# Reshaping a nanobody against an ester cyclase

This site on an ester cyclase from Actinomycetes posed a mixed chemical problem. Aromatic and aliphatic side chains lay among carboxylates and amides, so a binder had to cover greasy surface while still satisfying polar groups.

Target sequence: MHQELRDFYRLYLEMVNSHEFARIGEFFHDTIDFNGTSLTRDDMAAWMRGNIAAVPDLWLTADEPIVEGSRLAVRIIISGTPQQEWLGLAPNGATVTFSETAFYEVEEGRFRSIRNLMDMDSLRAQLLA

Starting nanobody: QVQLVESGGGLVQTGDSLRLSCAASGRTSSPPVMGWFRQAPGKERELVAAILLESGSTYYADFAKGRFTISRDNAKNMLYLRMSSLKPEDTAVYYCAAANLFGDVGDPRYYAYWGQGTQVTVSS

This is the structural model for those sequences.
Amino acid sequence: MHQELRDFYRLYLEMVNSHEFARIGEFFHDTIDFNGTSLTRDDMAAWMRGNIAAVPDLWLTADEPIVEGSRLAVRIIISGTPQQEWLGLAPNGATVTFSETAFYEVEEGRFRSIRNLMDMDSLRAQLLA
Amino acid sequence: QVQLVESGGGLVQTGDSLRLSCAASGRTSSPPVMGWFRQAPGKERELVAAILLESGSTYYADFAKGRFTISRDNAKNMLYLRMSSLKPEDTAVYYCAAANLFGDVGDPRYYAYWGQGTQVTVSS
């Protein structure tokens, strides 16, 4: 059901924004295909923890997901104030805001694949200023 | 700023083994992926092997499967590539690389840091 996937995505973002990464198994299979590469849920949790360590006020909001069958397409707005090197970029004290576009496949109530693209040009411009 | 320095390249004969090393230095937020790429004259840079920091999972190009082994010593900030059963077509400059993002490990656009390369030449 499309509403079930929208509810699933809302709960997923709540988990990410509350930093409850021990709950990652509620949203991710043991392994997922991330941009063509097989990652474990522990790889994903470590990635998310690393982002929070670099950007403690990191916050994600999303437009309403576009849903078709078991797939979602989502535009995400990311904001935060990097406190250390993040994504290869040094902090400059600025609070940054930039977008991510992501496509997901959900299988048996958990993410099976993610294809994303972050607007790194915008992030670089804000941190290099 | 992370600096990557490769070593261990050289001239070898068909069938030989060689181990490449990559020393990482400088400050970084632990990159999730490290890898080896190679570039032969007149060709584009291509993945040889990659390794994920957290899981230790490895990925190999088809030509490397069964012949090459990637490994990392996190305590020493070293990345290694053991190459065996070397062939003339393995002749290339080999590059160490690190990515700050998860992505297609075979796509060099996801790698933010690159070494200057070490030449490997395999004679017949």
């Amino acid at each position: 059901m499309h509403q079930e996937l929208r509810d699933f995505y809302r709960l997923y973002l709540e988990m990410v924004n509350s930093h409850e990464f021990a709950r990652i198994g509620e949203f991710f299979h043991d392994t997922i295909d991330f941009n063509g590469t097989s990652l474990t849920r522990d790889d994903m949790a470590a990635w998310m923890r690393g982002n929070i360590a670099a950007v403690p006020d990191l916050w994600l909001t999303a437009d309403e997901p576009i849903v078709e069958g078991s797939r979602l397409a989502v535009r995400i707005i990311i904001s935060g104030t990097p406190q250390q090197e993040w994504l290869g970029l040094a902090p400059n004290g600025a609070t940054v805001t930039f977008s991510e576009t992501a496509f997901y496949e959900v299988e048996e109530g958990r993410f099976r694949s993610i294809r994303n693209l972050m607007d790194m040009d915008s992030l670089r411009a804000q941190l290099l200023a | 700023q992370v600096q990557l320095v490769e070593s261990g390249g050289g001239l070898v004969q068909t069938g030989d083994s060689l181990r490449l090393s990559c020393a990482a230095s400088g400050r970084t937020s632990s990159p999730p992926v490290m890898g080896w790429f190679r570039q032969a004259p007149g060709k584009e840079r291509e993945l040889v092997a990659a390794i994920l920091l957290e899981s230790g999972s490895t990925y190999y190009a088809d030509f490397a499967k069964g012949r090459f082994t990637i490994s990392r010593d996190n305590a020493k900030n070293m990345l290694y590539l053991r190459m065996s059963s070397l062939k003339p077509e393995d002749t290339a400059v080999y590059y160490c690389a690190a990515a700050n993002l998860f992505g297609d490990v075979g796509d060099p656009r996801y790698y933010a840091y690159w070494g200057q390369g070490t030449q490997v030449t395999v004679s017949s």

Numbering is sequential along each chain and follows no antibody scheme. Nothing was measured: the structures were predicted, and each effect came from comparing computed assessments of their interfaces. Every swap was made in the nanobody, and each mutant was built on and judged against the reference, the best design up to that point.

## CDR2 and CDR3 across the site

The first mutant combined R27F, L52N, S55R and L101V, and gave a large predicted loss. In the reference, Arg27 had grazed target Glu85, Leu52 had rested on target Leu39, Ser55 had hydrogen-bonded to target Asp43, and Leu101 had covered target Trp47, Leu87 and Met120. The mutant could not be placed reliably on the target, and no single swap could be blamed.

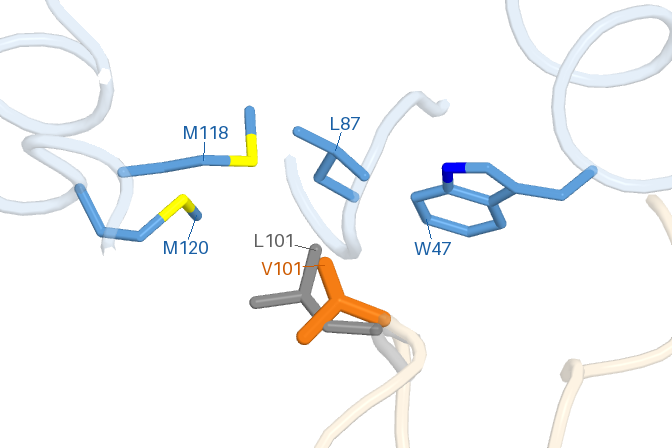
L101V beside target Trp47, Leu87, Met118 and Met120, with the mutant laid onto the earlier pose (old side chain gray, new one orange, target residues blue). Each close-up shows one of several predicted models, with close polar atoms joined by dashes; the description keeps to bonds found in a majority of the models.

Y59P alone ranked far lower. Tyr59, in CDR2, had lain against target Thr37 and hydrogen-bonded to the backbone of target Ser38. Proline cannot make that bond, which may have mattered in this background, but there was no trustworthy pose to inspect.

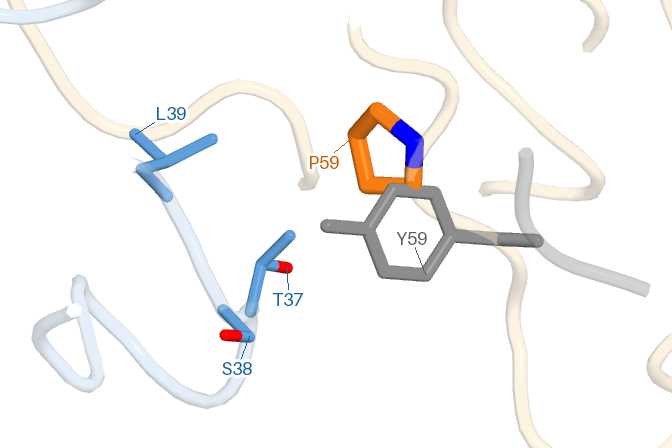
Y59P near target Thr37, Ser38 and Leu39.

Y59P together with F102L, G103H and D104G ranked higher and became the reference. The pose shifted. Pro59 still touched target Thr37, and Leu102 kept the phenylalanine's contacts with target Phe34, Leu39 and Trp47 while leaving Asp43. Gly103 had offered a backbone hydrogen bond to target Thr37; His103 instead lay against target Phe34, Asn116 and Met118 and hydrogen-bonded to Glu100 and Asn116. Its backbone also bonded to target Asn35, the former partner of Asp104, while Gly104 made no lasting contact.

In CDR2, Leu52 moved from target Leu39 to Asp43. Ser57 gained a hydrogen bond to that aspartate, Ser55 traded its backbone bond to it for close packing, and Glu54 lost touch with it. The histidine's network was a plausible source of the gain, but no mutant isolated it.

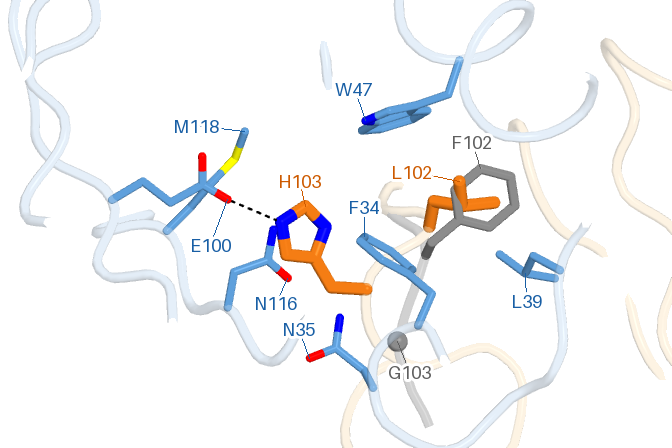
F102L and G103H among target Phe34, Asn35, Leu39, Trp47, Glu100, Asn116 and Met118.

## The hydrophobic patch and its edge

Restoring phenylalanine with L102F had a strongly negative predicted effect. Leu102 had nestled against target Phe34, Leu39 and Trp47, and the mutant's placement was uncertain. Phenylalanine had occupied this patch in the starting design, so the shifted pose or the neighbouring His103 may have left it too little room.

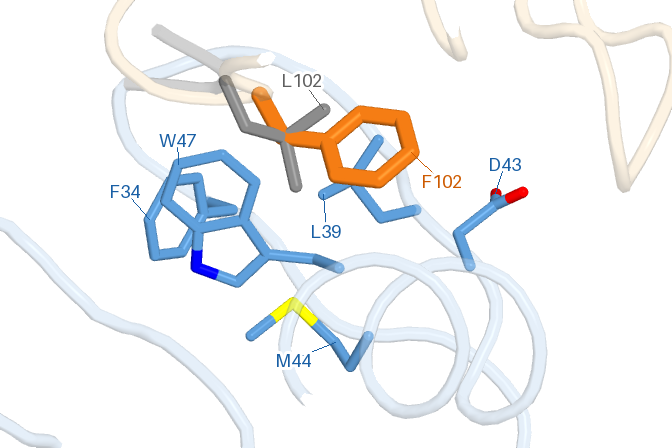
L102F facing target Phe34, Leu39, Asp43, Met44 and Trp47.

L102G was predicted to diminish binding sharply. No dependable complex emerged. Glycine removed the side chain that had covered the hydrophobic patch, and probably loosened CDR3 as well.

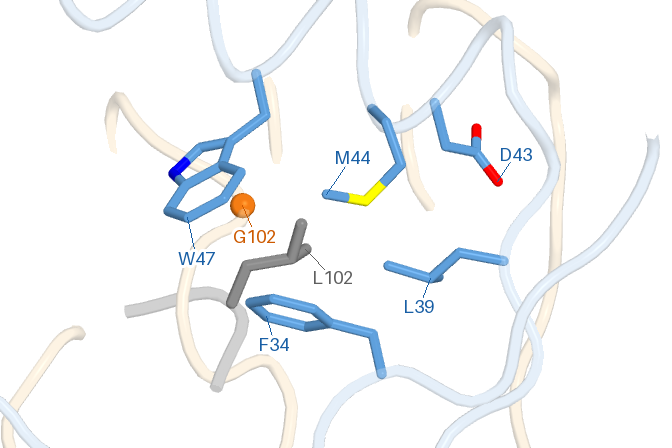
L102G with target Phe34, Leu39, Asp43, Met44 and Trp47.

With L52H, the nanobody was expected to be a much weaker binder. Leu52 had leaned on target Asp43. Histidine can pair with a carboxylate, but the mutant found no convincing pose, perhaps because a rigid polar ring fitted this space poorly.

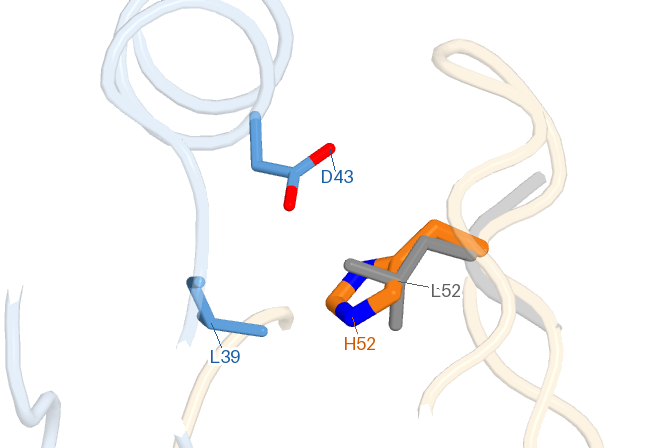
L52H, laid onto the earlier pose, next to target Leu39 and Asp43.

The combination of S29A, L52V, L102Y and Y110F ranked far lower. Ser29, in CDR1, had hydrogen-bonded to target Glu85, and Tyr110 had only brushed target Asn116 and Leu117. The swaps removed both hydroxyls, shortened Leu52 beside target Asp43 and put a phenol where Leu102 had met the hydrophobic patch. The resulting pose was unreliable, and the effects could not be separated.

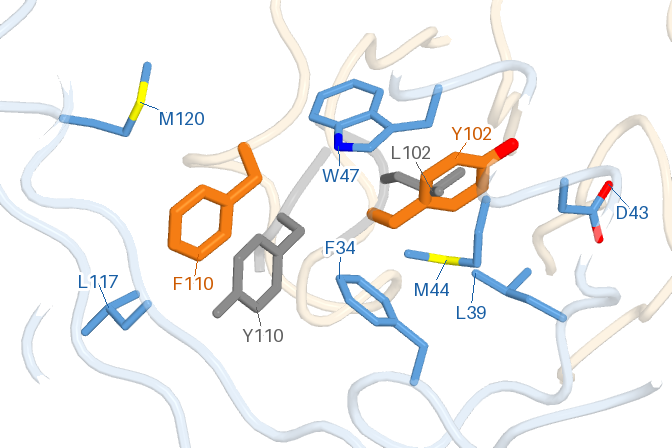
L102Y and Y110F with target residues including Phe34, Leu39, Trp47, Leu117 and Met120.

## Contacts around target Trp47, Thr37 and Asp43

L101A brought a large predicted loss. In this reference Leu101 had reached target Met120; alanine touched target Trp47 instead, and His103 lost its hydrogen bond to target Glu100. A long side chain here seemed to help hold CDR3 in position.

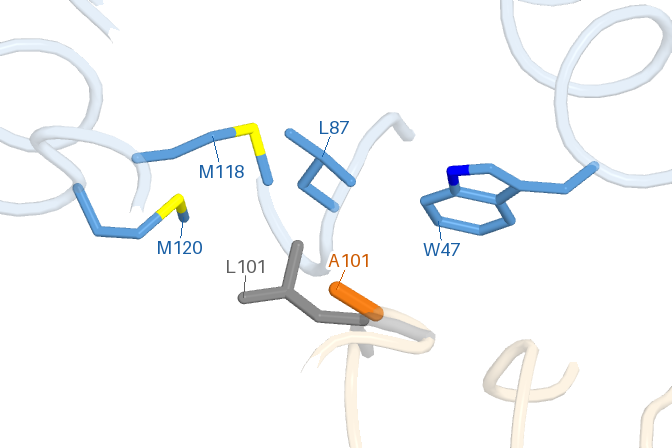
L101A near target Trp47, Leu87, Met118 and Met120.

The predicted effect of V105F was strongly negative. Val105, in CDR3, had sat against target Thr37 on a strand. A phenyl ring may have been too bulky there, although the modelled complex was too uncertain to show it.

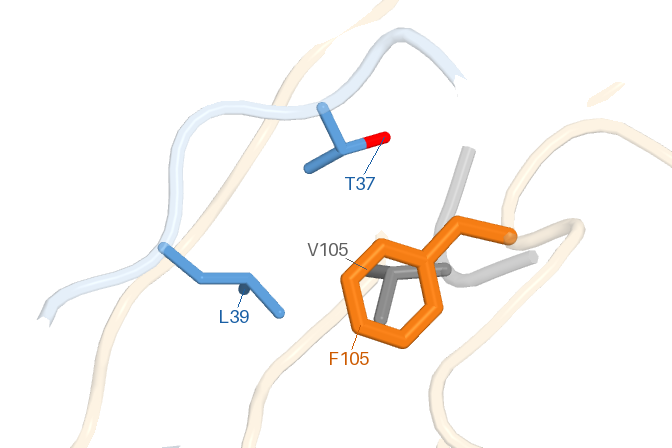
V105F beside target Thr37 and Leu39.

S55R, now on its own, ranked far lower. Ser55 had touched and hydrogen-bonded to target Asp43. Despite its complementary charge, arginine made no persistent target contact, and His103 lost its bonds to target Asn35 and Glu100. A close approach to the aspartate apparently mattered more than charge.

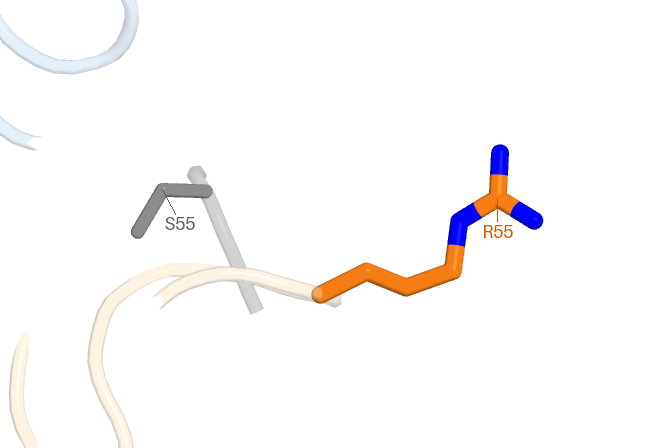
S55R, with the old binder laid onto the new pose and no target residue near enough to draw.

L102W was expected to make a much weaker binder. Leucine's fit against target Phe34, Leu39 and Trp47 gave way to an ill-defined pose. Taken with the phenylalanine and glycine results, this suggested that the patch, in this arrangement, suited a medium-sized aliphatic group.

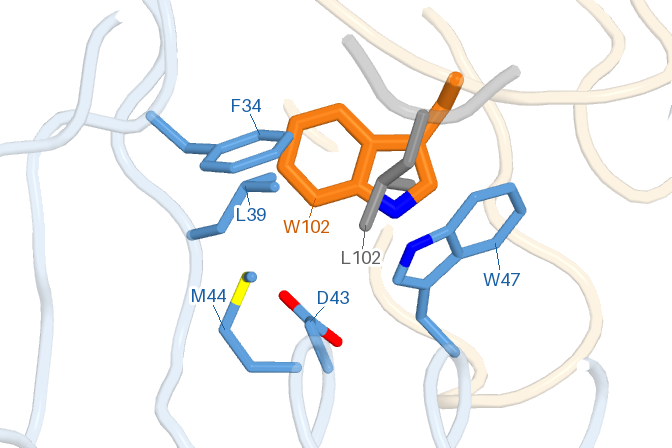
L102W, laid onto the earlier pose, with target Phe34, Leu39, Asp43, Met44 and Trp47.

L101M was predicted to boost binding and was carried forward. Methionine kept leucine's contact with target Met120 and added target Trp47. Its flexible, unbranched chain probably let it span the two, where leucine and alanine had each reached only one side. Sulfur also tends to sit well against aromatic rings.

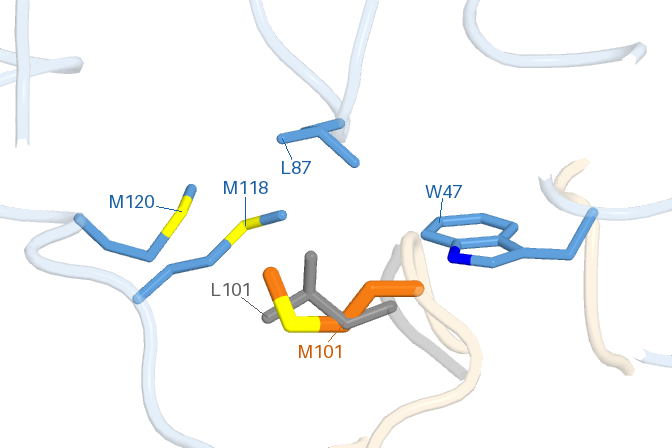
L101M among target Trp47, Leu87, Met118 and Met120.

## The target's Leu87 loop and Asp43 helix

N100G produced a large predicted loss. Asn100, in CDR3, had rested on target Leu87 and Gly88, whereas glycine only skimmed those residues and Trp47. Lost packing and a more mobile backbone were both plausible causes.

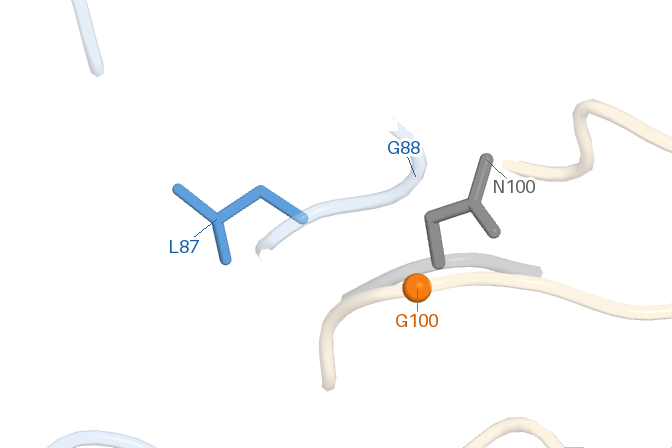
N100G opposite target Leu87 and Gly88.

S55T gave a predicted gain, and this mutant became the reference. Threonine preserved the hydrogen bond to target Asp43, though not serine's packing against it. Elsewhere, Met101 gained target Met118 and His103 gained target Trp47, while the binder's Pro32 lost that tryptophan. The added methyl group may have adjusted how the nanobody sat, since the local contacts did not explain the gain.

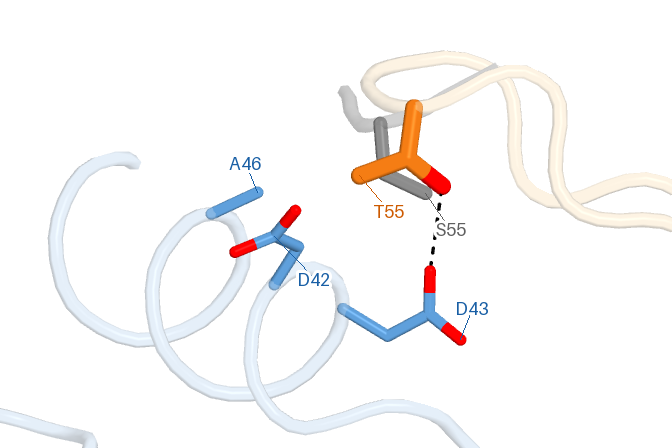
S55T beside target Asp42, Asp43 and Ala46.

A mutant carrying S29E, L52D, N100Y and V105P ranked far lower. Ser29 had lightly touched target Glu85, and Leu52 by now met target Leu39 and Asp43, so both new carboxylates risked repulsion. Tyrosine added bulk where Asn100 had met target Leu87 and Gly88, and proline constrained the backbone where Val105 had met target Thr37. Without a credible pose, these remained possible causes only.

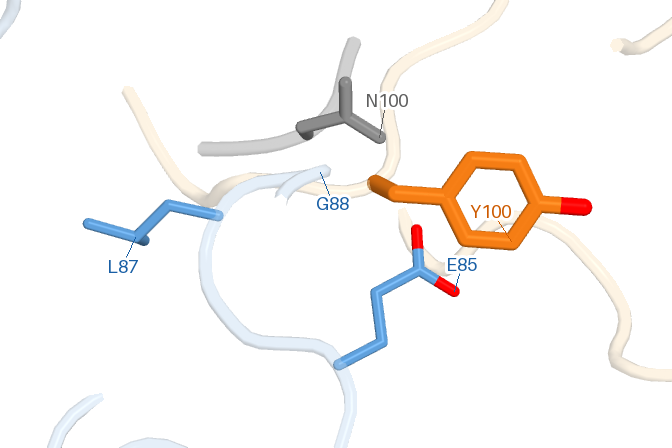
N100Y, laid onto the earlier pose, near target Glu85, Leu87 and Gly88.

## The interface as a whole

The best design carried S55T, Y59P, L101M, F102L, G103H and D104G. It ranked far higher than the start, and its interface was predicted with confidence.

Its sequence: QVQLVESGGGLVQTGDSLRLSCAASGRTSSPPVMGWFRQAPGKERELVAAILLETGSTPYADFAKGRFTISRDNAKNMLYLRMSSLKPEDTAVYYCAAANMLHGVGDPRYYAYWGQGTQVTVSS

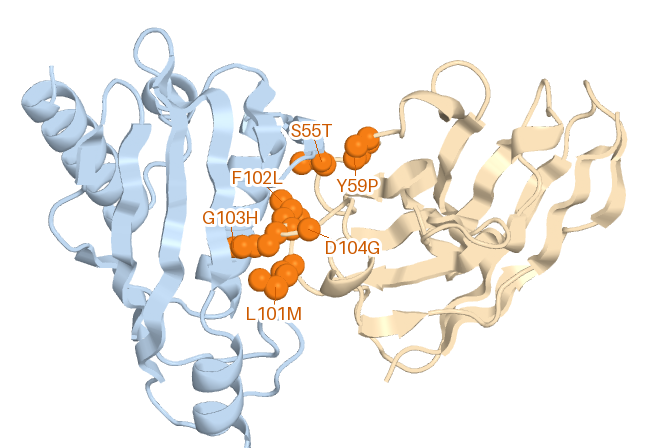
The whole final complex, with the target pale blue, the binder pale orange and side chains that differ from the start as orange spheres.

The predictions favored a CDR3 that joined hydrophobic fit to hydrogen bonding. Binder position 101 did best with a long, flexible methionine across target Trp47, Met118 and Met120, and position 102 with leucine against target Phe34, Leu39 and Trp47. His103 linked that surface to target Asn35, Glu100 and Asn116, though it was never tested alone. On the flanks, the predictions favored keeping Asn100 against the target's Leu87 loop and a compact Val105 against target Thr37.

In CDR2, they favored small hydroxyl side chains facing target Asp43, as Thr55 and Ser57 provided, with leucine at 52. The swaps to avoid in this pose were aromatics at 102 or 105, histidine at 52, arginine at 55, and trimming 100 or 102 to glycine or 101 to alanine. These preferences depended on context: proline at 59 was a large predicted loss alone, yet belonged to the best design alongside the remodelled CDR3.